# Shaping a nanobody against an HK97 gp10 family protein

The target is an HK97 gp10 family phage protein from Sphingobacterium, possibly just one domain of it. The binding site combines a helical surface with the exposed edge of a strand.

Target sequence: MAKVTFKPMFNMSDIKEYINDFRAQINDHVISVLIDLATKAANDARSHAEFINHTHNLRSSIGAVVFKNGLIVHSDFKLSGNGGDGMAKGEQVSKENLPPKGIGMMLVAGEDYAFYVEAKDNKWVISGSSMRLEKVLERLV

Starting nanobody: EVQLVESGGGLVQAGGSLRLSCVASGIGSKLKFMAWYRQPPGNERDWVATILDSSTSYADSVKGRFTVSRDNAKNTLYLQMNSLEPEDTATYYCWDVIRDIWGQGTLVTVSS

Folding the sequences together gives this model.
């Protein structure tokens, strides 16, 4: 039986869709990894709040978000006691400091934050307002 | 290309329920990583819920009241909204997170 190794011609729309699917699969994996990282970072910060004031407001302000191009994809804040004002503050800090480009995650505690975000050329950077939070991220990446 | 069309919005009394649908069409639509956003009148869009692979997450303001789900056979994302409050009044959008594609939105009005 004769075997044809490759005969079908892809039209340009088929090629574009194949490339888009491949990129989507890569981005799905990156976001899934970032959600796991965000969960671990927030749990670590809440568990080790000794470098942060131990009030219910402060503990409730500790959380993490995953973002893409300035938009939240995932948020992990947990209410502690009557700390609702603290949680609202943490959520506000996360929204106010989202990098406008790139995929990443942000750890928040009180008014402080640190993020791990894709920069140009697939380099990932850690930056933020707090060296302590940056070090939490550095230990986890 | 991939297109998203929301439906199911309408007028509902406080305490009521609505189910929003977001139907995806086009080559490559997978609904694996999708989100719901809402835009209250005169305000910016706010994150509501995300479904990513096997996990879901919700904004604190909707936890326990809203449920996101997906029917891959129908290429449809759902948002079940229960115990609606006037503050839930907004245009609701579905978002394909990876492709950065938005639907046109469906209006939900919750009357007191």

Nothing here was made or tested in a laboratory: every structure and binding effect is a prediction. Residues are numbered sequentially along each chain, without an antibody numbering scheme.

At the start, the nanobody's Y37, W47, T50, L52, S57 and W95 line the target's strand from L71 to S75. Its K32, F33 and I98 meet the helix around target D28, and its R99 pairs with target D21. Each round makes one or more swaps in the best nanobody so far, called the reference.

## The strand edge and the loops around it

What does F33->T + S57->L + W95->Y do in round 1?

Prediction: The variant scores about level with the reference, which stays. T33 replaces packing on target D28 with hydrogen bonds. L57 gives up a hydrogen bond to target H74 but adds packing on I35. The smaller Y95 keeps target L71 and loses V73, while binder Y37 stops packing on L71. Gains and losses may cancel.

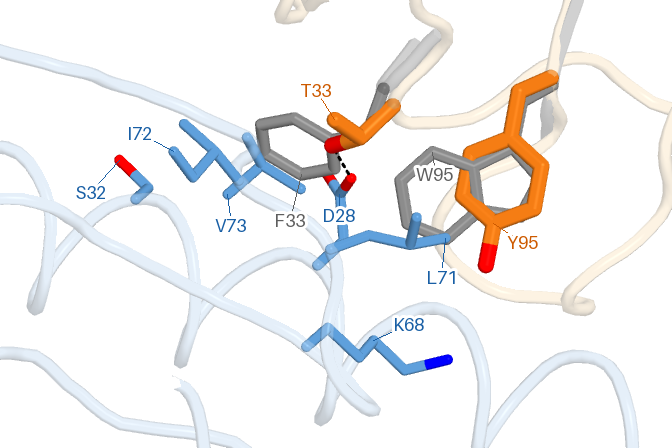
F33->T and W95->Y near target D28, L71 and V73, with old side chains gray, new ones orange and target residues blue. Only one of the repeated predictions is pictured each time, with dashes for its possible hydrogen bonds; some don't hold up in repeat predictions, and the text doesn't count them.

How does D53->G in CDR2 fare in round 2?

Prediction: It is expected to bind more weakly. Binder D53 has no lasting target contact, so contacts do not explain why the variant cannot be placed reliably. Glycine may loosen the loop.

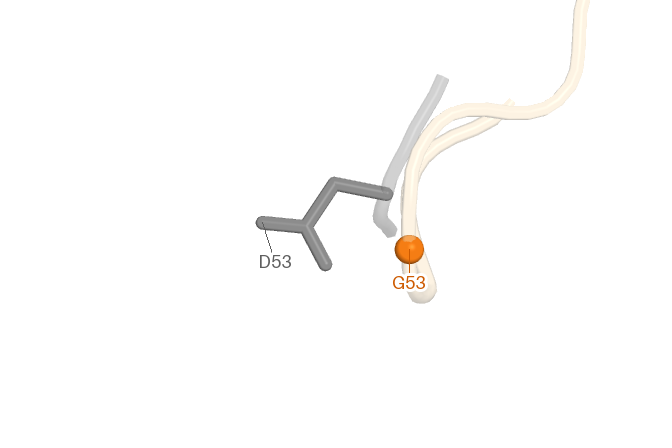
D53->G, with no target residue close enough to draw.

And A59->T, further along CDR2, in round 3?

Prediction: The score is essentially unchanged, and the swap is not kept. Neither side chain touches the target consistently, although binder I98 loses its contact with target N27.

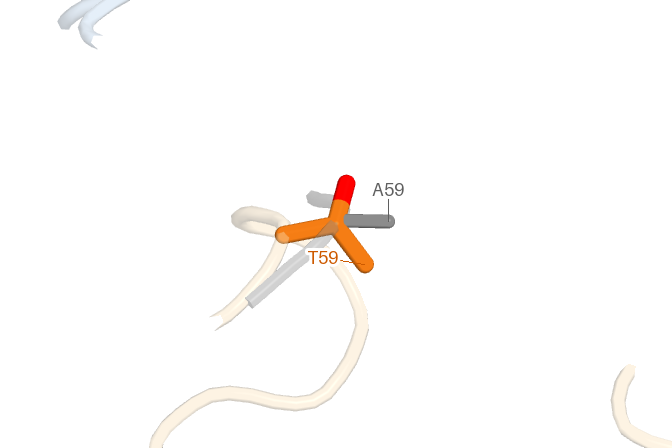
A59->T, with no target residue near enough to show.

What follows from S57->F in round 4?

Prediction: This variant scores below the reference and has no dependable pose. Binder S57 touches and hydrogen-bonds to target H74. Leucine was tolerated here alongside other swaps, so the rigid ring may matter more than the missing hydroxyl.

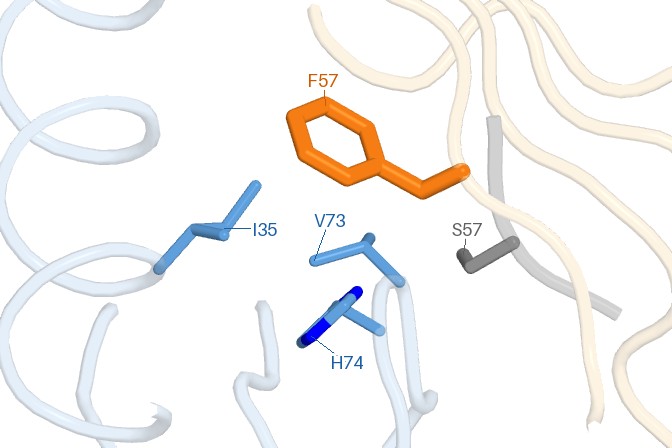
S57->F beside target I35, V73 and H74.

## CDR1, CDR3 and the helix

Round 5 brings G28->Y + R99->Y + D100->Y. What happens?

Prediction: Binding is predicted to be far weaker, with no clear pose. Binder G28 has no regular contact and D100 only grazes target K68, but R99 forms a salt bridge with target D21. Losing that pair or accommodating three rings could be responsible.

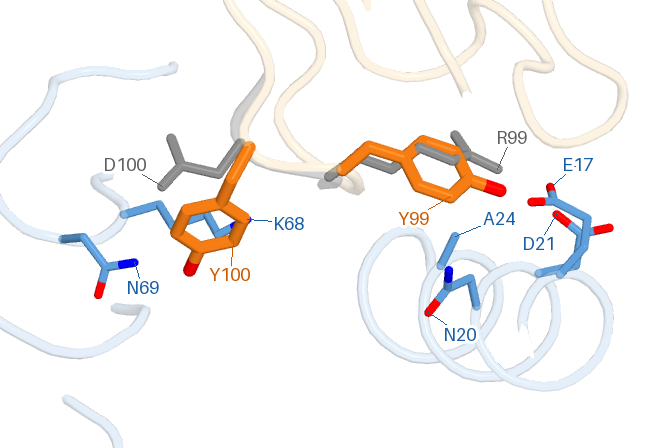
R99->Y and D100->Y overlaid on the reference pose, near target D21, A24 and K68.

Where does F33->Y + S55->T + A59->T land in round 6?

Prediction: It scores above the reference and takes its place, carrying all three swaps forward. Y33 rests against target D28 as phenylalanine did, and neither threonine makes a steady contact, so the contacts leave the gain unexplained. A59->T alone made little difference, but the other two swaps, or the combination, cannot be told apart.

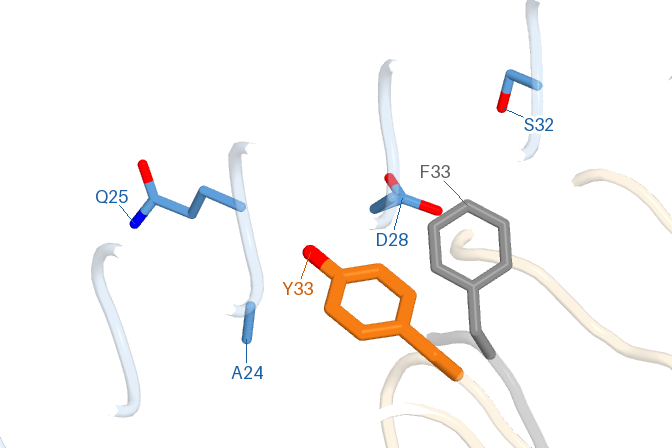
F33->Y near target A24, Q25, D28 and S32.

What about G28->S + Y33->I + D100->L in round 7?

Prediction: The variant falls far below the reference, and its placement is uncertain. In the reference, binder G28 brushes target E17, D100 brushes K68 and L71, and Y33 lies against D28. Isoleucine might fit that surface poorly, but no swap is isolated.

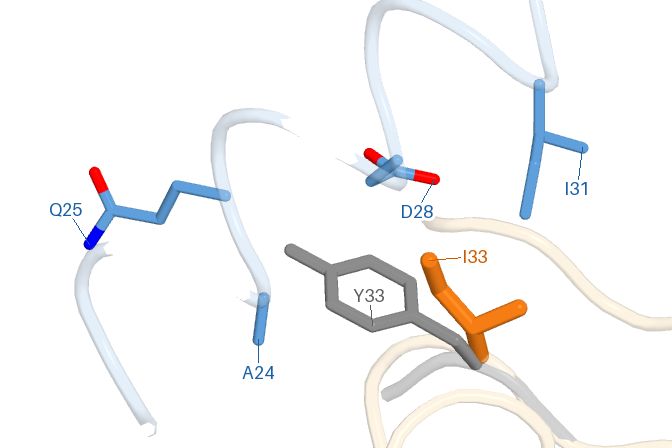
Y33->I overlaid on the reference pose, near target A24, Q25, D28 and I31.

Round 8 changes CDR3 with V97->N. What is the effect?

Prediction: Much weaker binding is expected, and no convincing pose emerges. Binder V97 sits against target V73 while its backbone hydrogen-bonds to K68. A polar amide probably suits that greasy contact poorly and may unsettle the backbone bond too.

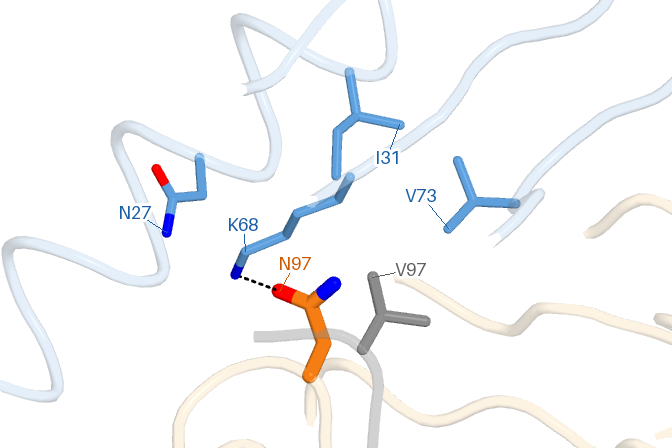
V97->N among target N27, I31, K68 and V73.

How does the neighboring swap I98->Y do in round 9?

Prediction: It is predicted to bind more weakly. Tyrosine keeps the backbone bond to target K68, packs against D28 and I31, and hydrogen-bonds to the D28 backbone. However, it abandons isoleucine's contacts with target A24 and N27. The compact fit there seems worth more than the new hydrogen bond.

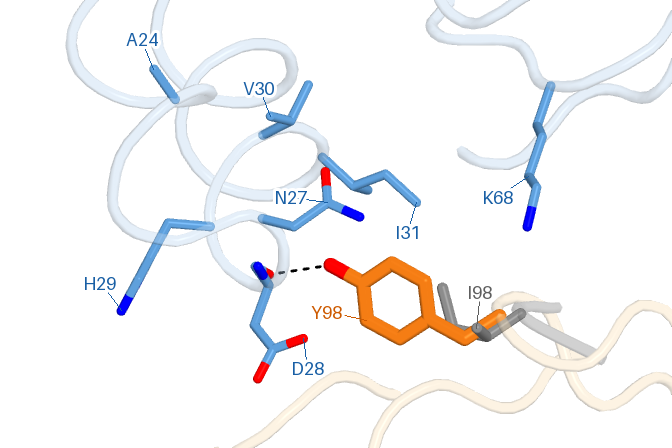
I98->Y near target A24, N27, D28, I31 and K68.

## CDR2 and its neighbors across the site

What comes of T50->G in round 10?

Prediction: The variant is predicted to bind more tightly and becomes the reference. Binder T50 hydrogen-bonds to the backbone of target V73, which glycine scarcely reaches. Yet binder I27 now meets target E17, and binder K63 bonds to the backbone of target F77. Removing the side chain may let the whole nanobody settle into a better position.

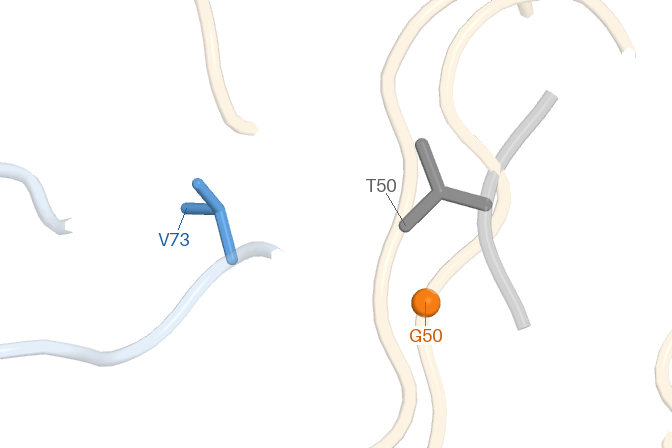
T50->G beside target V73.

What does round 11 make of K32->R + S57->G + T59->I?

Prediction: It scores far below the reference, without a trustworthy pose. All three positions are engaged beforehand: binder K32 pairs with target D28, S57 touches H74 and bonds to the S75 backbone, and T59 now hydrogen-bonds to E91. Arginine keeps the charge, but glycine and isoleucine lack hydroxyls. Any of the three could contribute.

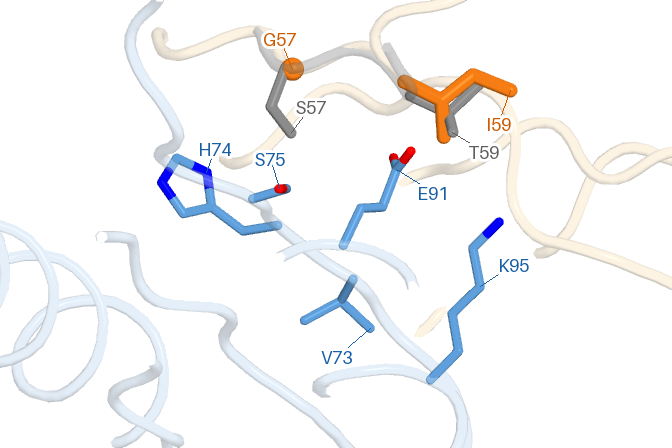
S57->G and T59->I overlaid on the reference pose, near target H74, S75 and E91.

How do the similar side chains of Y33->F + S57->A + I98->V fare in round 12?

Prediction: Far weaker binding is predicted, and the pose becomes unreliable. By now binder Y33 hydrogen-bonds to target D28 and touches I31, while I98 covers A24, N27 and I31. Together with S57->A, these swaps remove two hydroxyls and shorten a packing side chain. Small losses may add up.

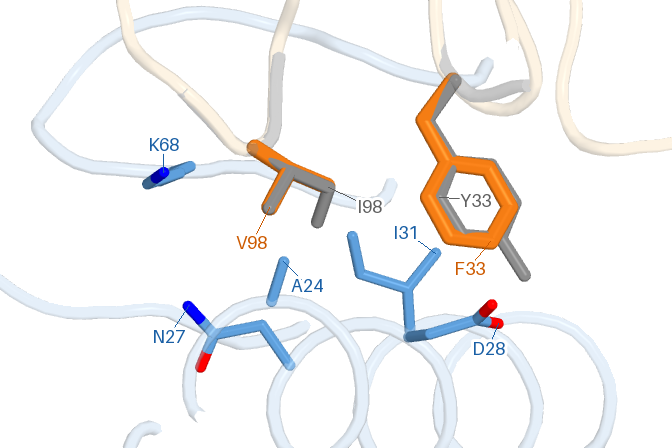
I98->V and Y33->F overlaid on the reference pose, near target A24, N27, D28 and I31.

Round 13 combines G50->E + L52->I + S57->R. What results?

Prediction: The score drops far below the reference, and the nanobody cannot be positioned with confidence. Binder G50 lies near target V73, L52 contacts I35, V73 and H74, and S57 meets H74 and S75. Two long, charged side chains could crowd this strand, though the altered branching at 52 may also count.

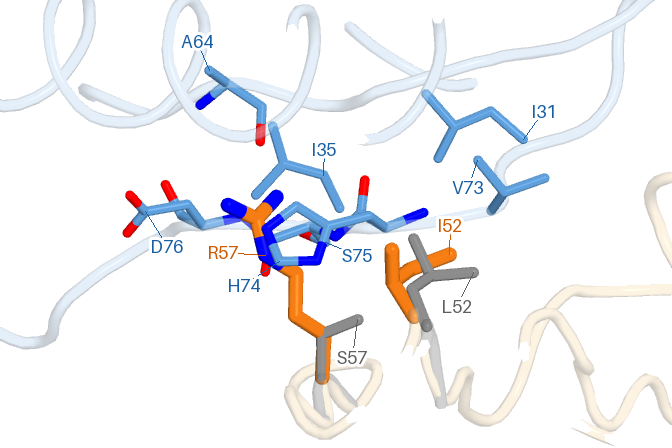
L52->I and S57->R overlaid on the reference pose, near target I35, V73, H74 and S75.

What does S57->Y do by itself in round 14?

Prediction: It is expected to bind much more weakly, again with an uncertain pose. Tyrosine has a hydroxyl, but holds it much farther out than serine does when nestled against target H74 and S75. As with phenylalanine, the ring probably fits poorly.

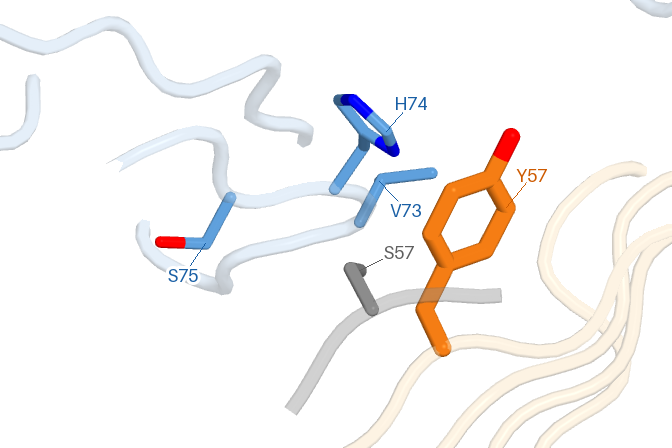
S57->Y beside target V73, H74 and S75.

And L52->N in round 15?

Prediction: This swap scores above the reference and is carried forward. Leucine's packing on target I35, V73 and H74 gives way to faint contact with S32 and I35. Binder K32 loses its salt bridge to target D28 but gains A24 and Q25, and binder Y33 trades packing on D28 for a backbone hydrogen bond. The benefit may be indirect, through a reseating of CDR1 on the helix.

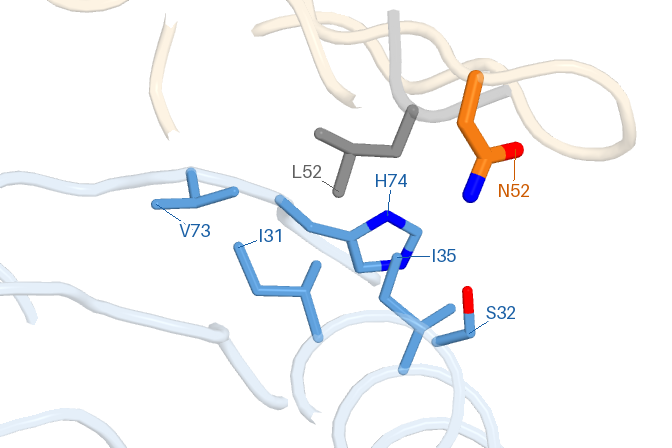
L52->N near target S32, I35, V73 and H74.

## Polar contacts on helix and strand

Where does K32->I + S57->D + I98->H stand in round 16?

Prediction: Far below the reference, with no well-defined pose. Binder K32 stretches along target A24, Q25 and D28, I98 fills the adjoining helix surface, and S57 bonds to H74 and the S75 backbone. The swaps shorten the first, make the second polar and charge the third, so no single cause can be assigned.

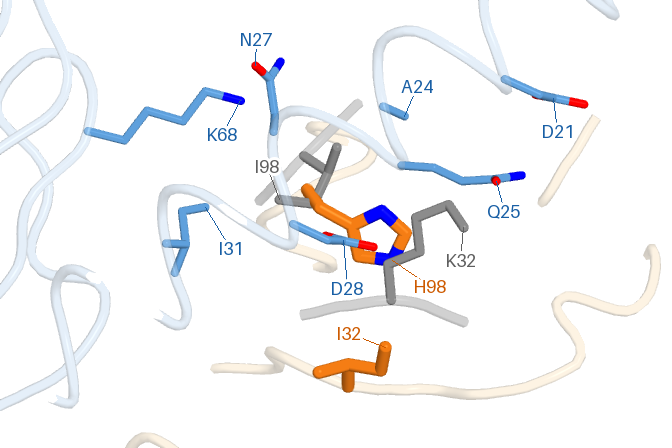
I98->H and K32->I near target A24, Q25, N27, D28 and I31.

What does R99->K, which keeps the charge, do in round 17?

Prediction: Weaker binding is predicted. Arginine by now only skims target D21, and lysine makes no lasting contact. Binder K32 regains its salt bridge to target D28 but leaves A24 and Q25, and binder I27 loses target E17. Arginine may help maintain the seating of CDR1.

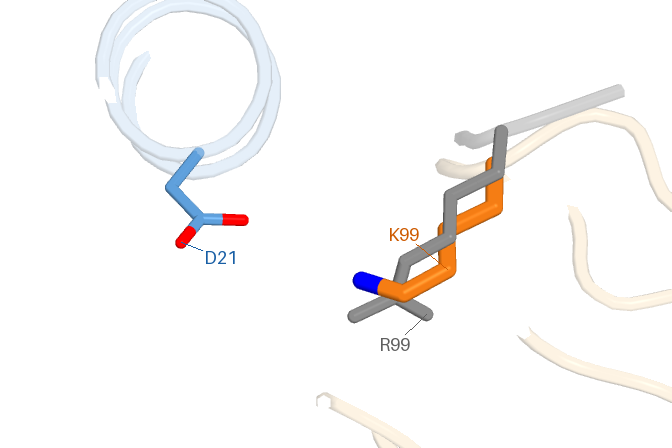
R99->K near target D21.

What happens with S57->T in round 18?

Prediction: The variant scores far below the reference. Threonine touches target H74 and S75 but makes neither of serine's hydrogen bonds, perhaps because its methyl group misdirects the hydroxyl. CDR1 again loses its contacts with target E17, A24 and Q25. A restored salt bridge from binder K32 to target D28, with extra packing by binder Y33 and N52, does not appear to compensate.

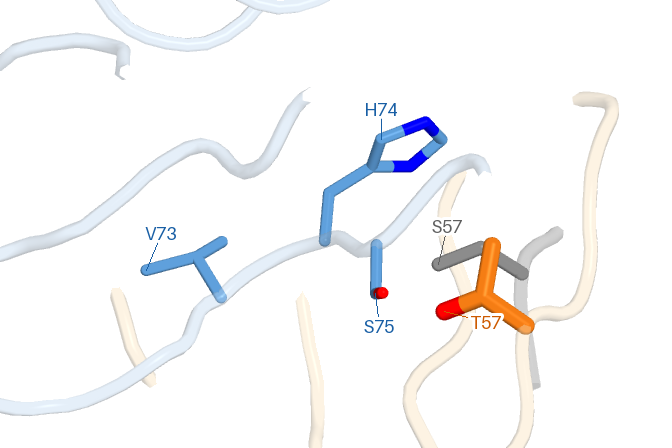
S57->T beside target V73, H74 and S75.

## What this target wants

The best design is the reference from round 15, carrying F33->Y + T50->G + L52->N + S55->T + A59->T. It is predicted to bind far more tightly than the starting nanobody, with a confidently modelled interface.

Best design: EVQLVESGGGLVQAGGSLRLSCVASGIGSKLKYMAWYRQPPGNERDWVAGINDSTTSYTDSVKGRFTVSRDNAKNTLYLQMNSLEPEDTATYYCWDVIRDIWGQGTLVTVSS

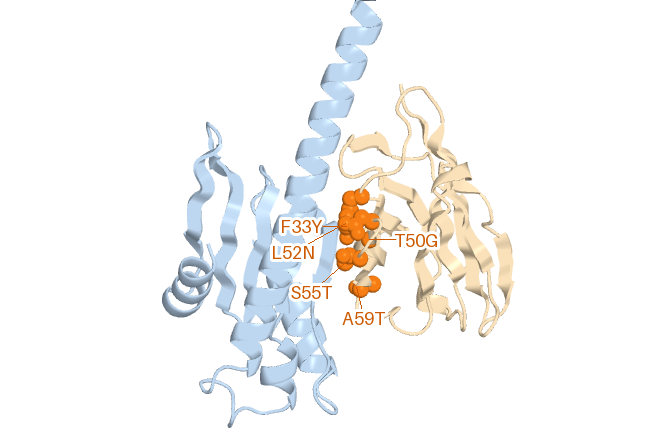
The final complex, with the target pale blue, the binder pale orange and side chains that differ from the start as orange spheres.

Along the target's L71 to S75 strand, the predictions favor nonpolar cover from binder V97 and the aromatic Y37, W47 and W95, though Y37 and W47 were never varied. In CDR2 they favor glycine at 50, asparagine over leucine at 52, and serine at 57, whose small hydroxyl-bearing side chain suits target H74 and S75.

On the helix, the favored arrangement has binder K32 lying along target A24, Q25 and D28, Y33 reaching I31 and I35, and the compact, nonpolar I98 covering A24 and N27. The backbones of binder V97 and I98 hold target K68. At the margins, binder I27 meets target E17, T59 bonds to E91, and K63 bonds to the F77 backbone.

The predictions argue against rings or threonine at binder position 57, asparagine at 97, tyrosine at 98, lysine at 99 and glycine at 53. They also discourage judging a swap by one bond: both single swaps that improve the design give up direct contacts while others form elsewhere.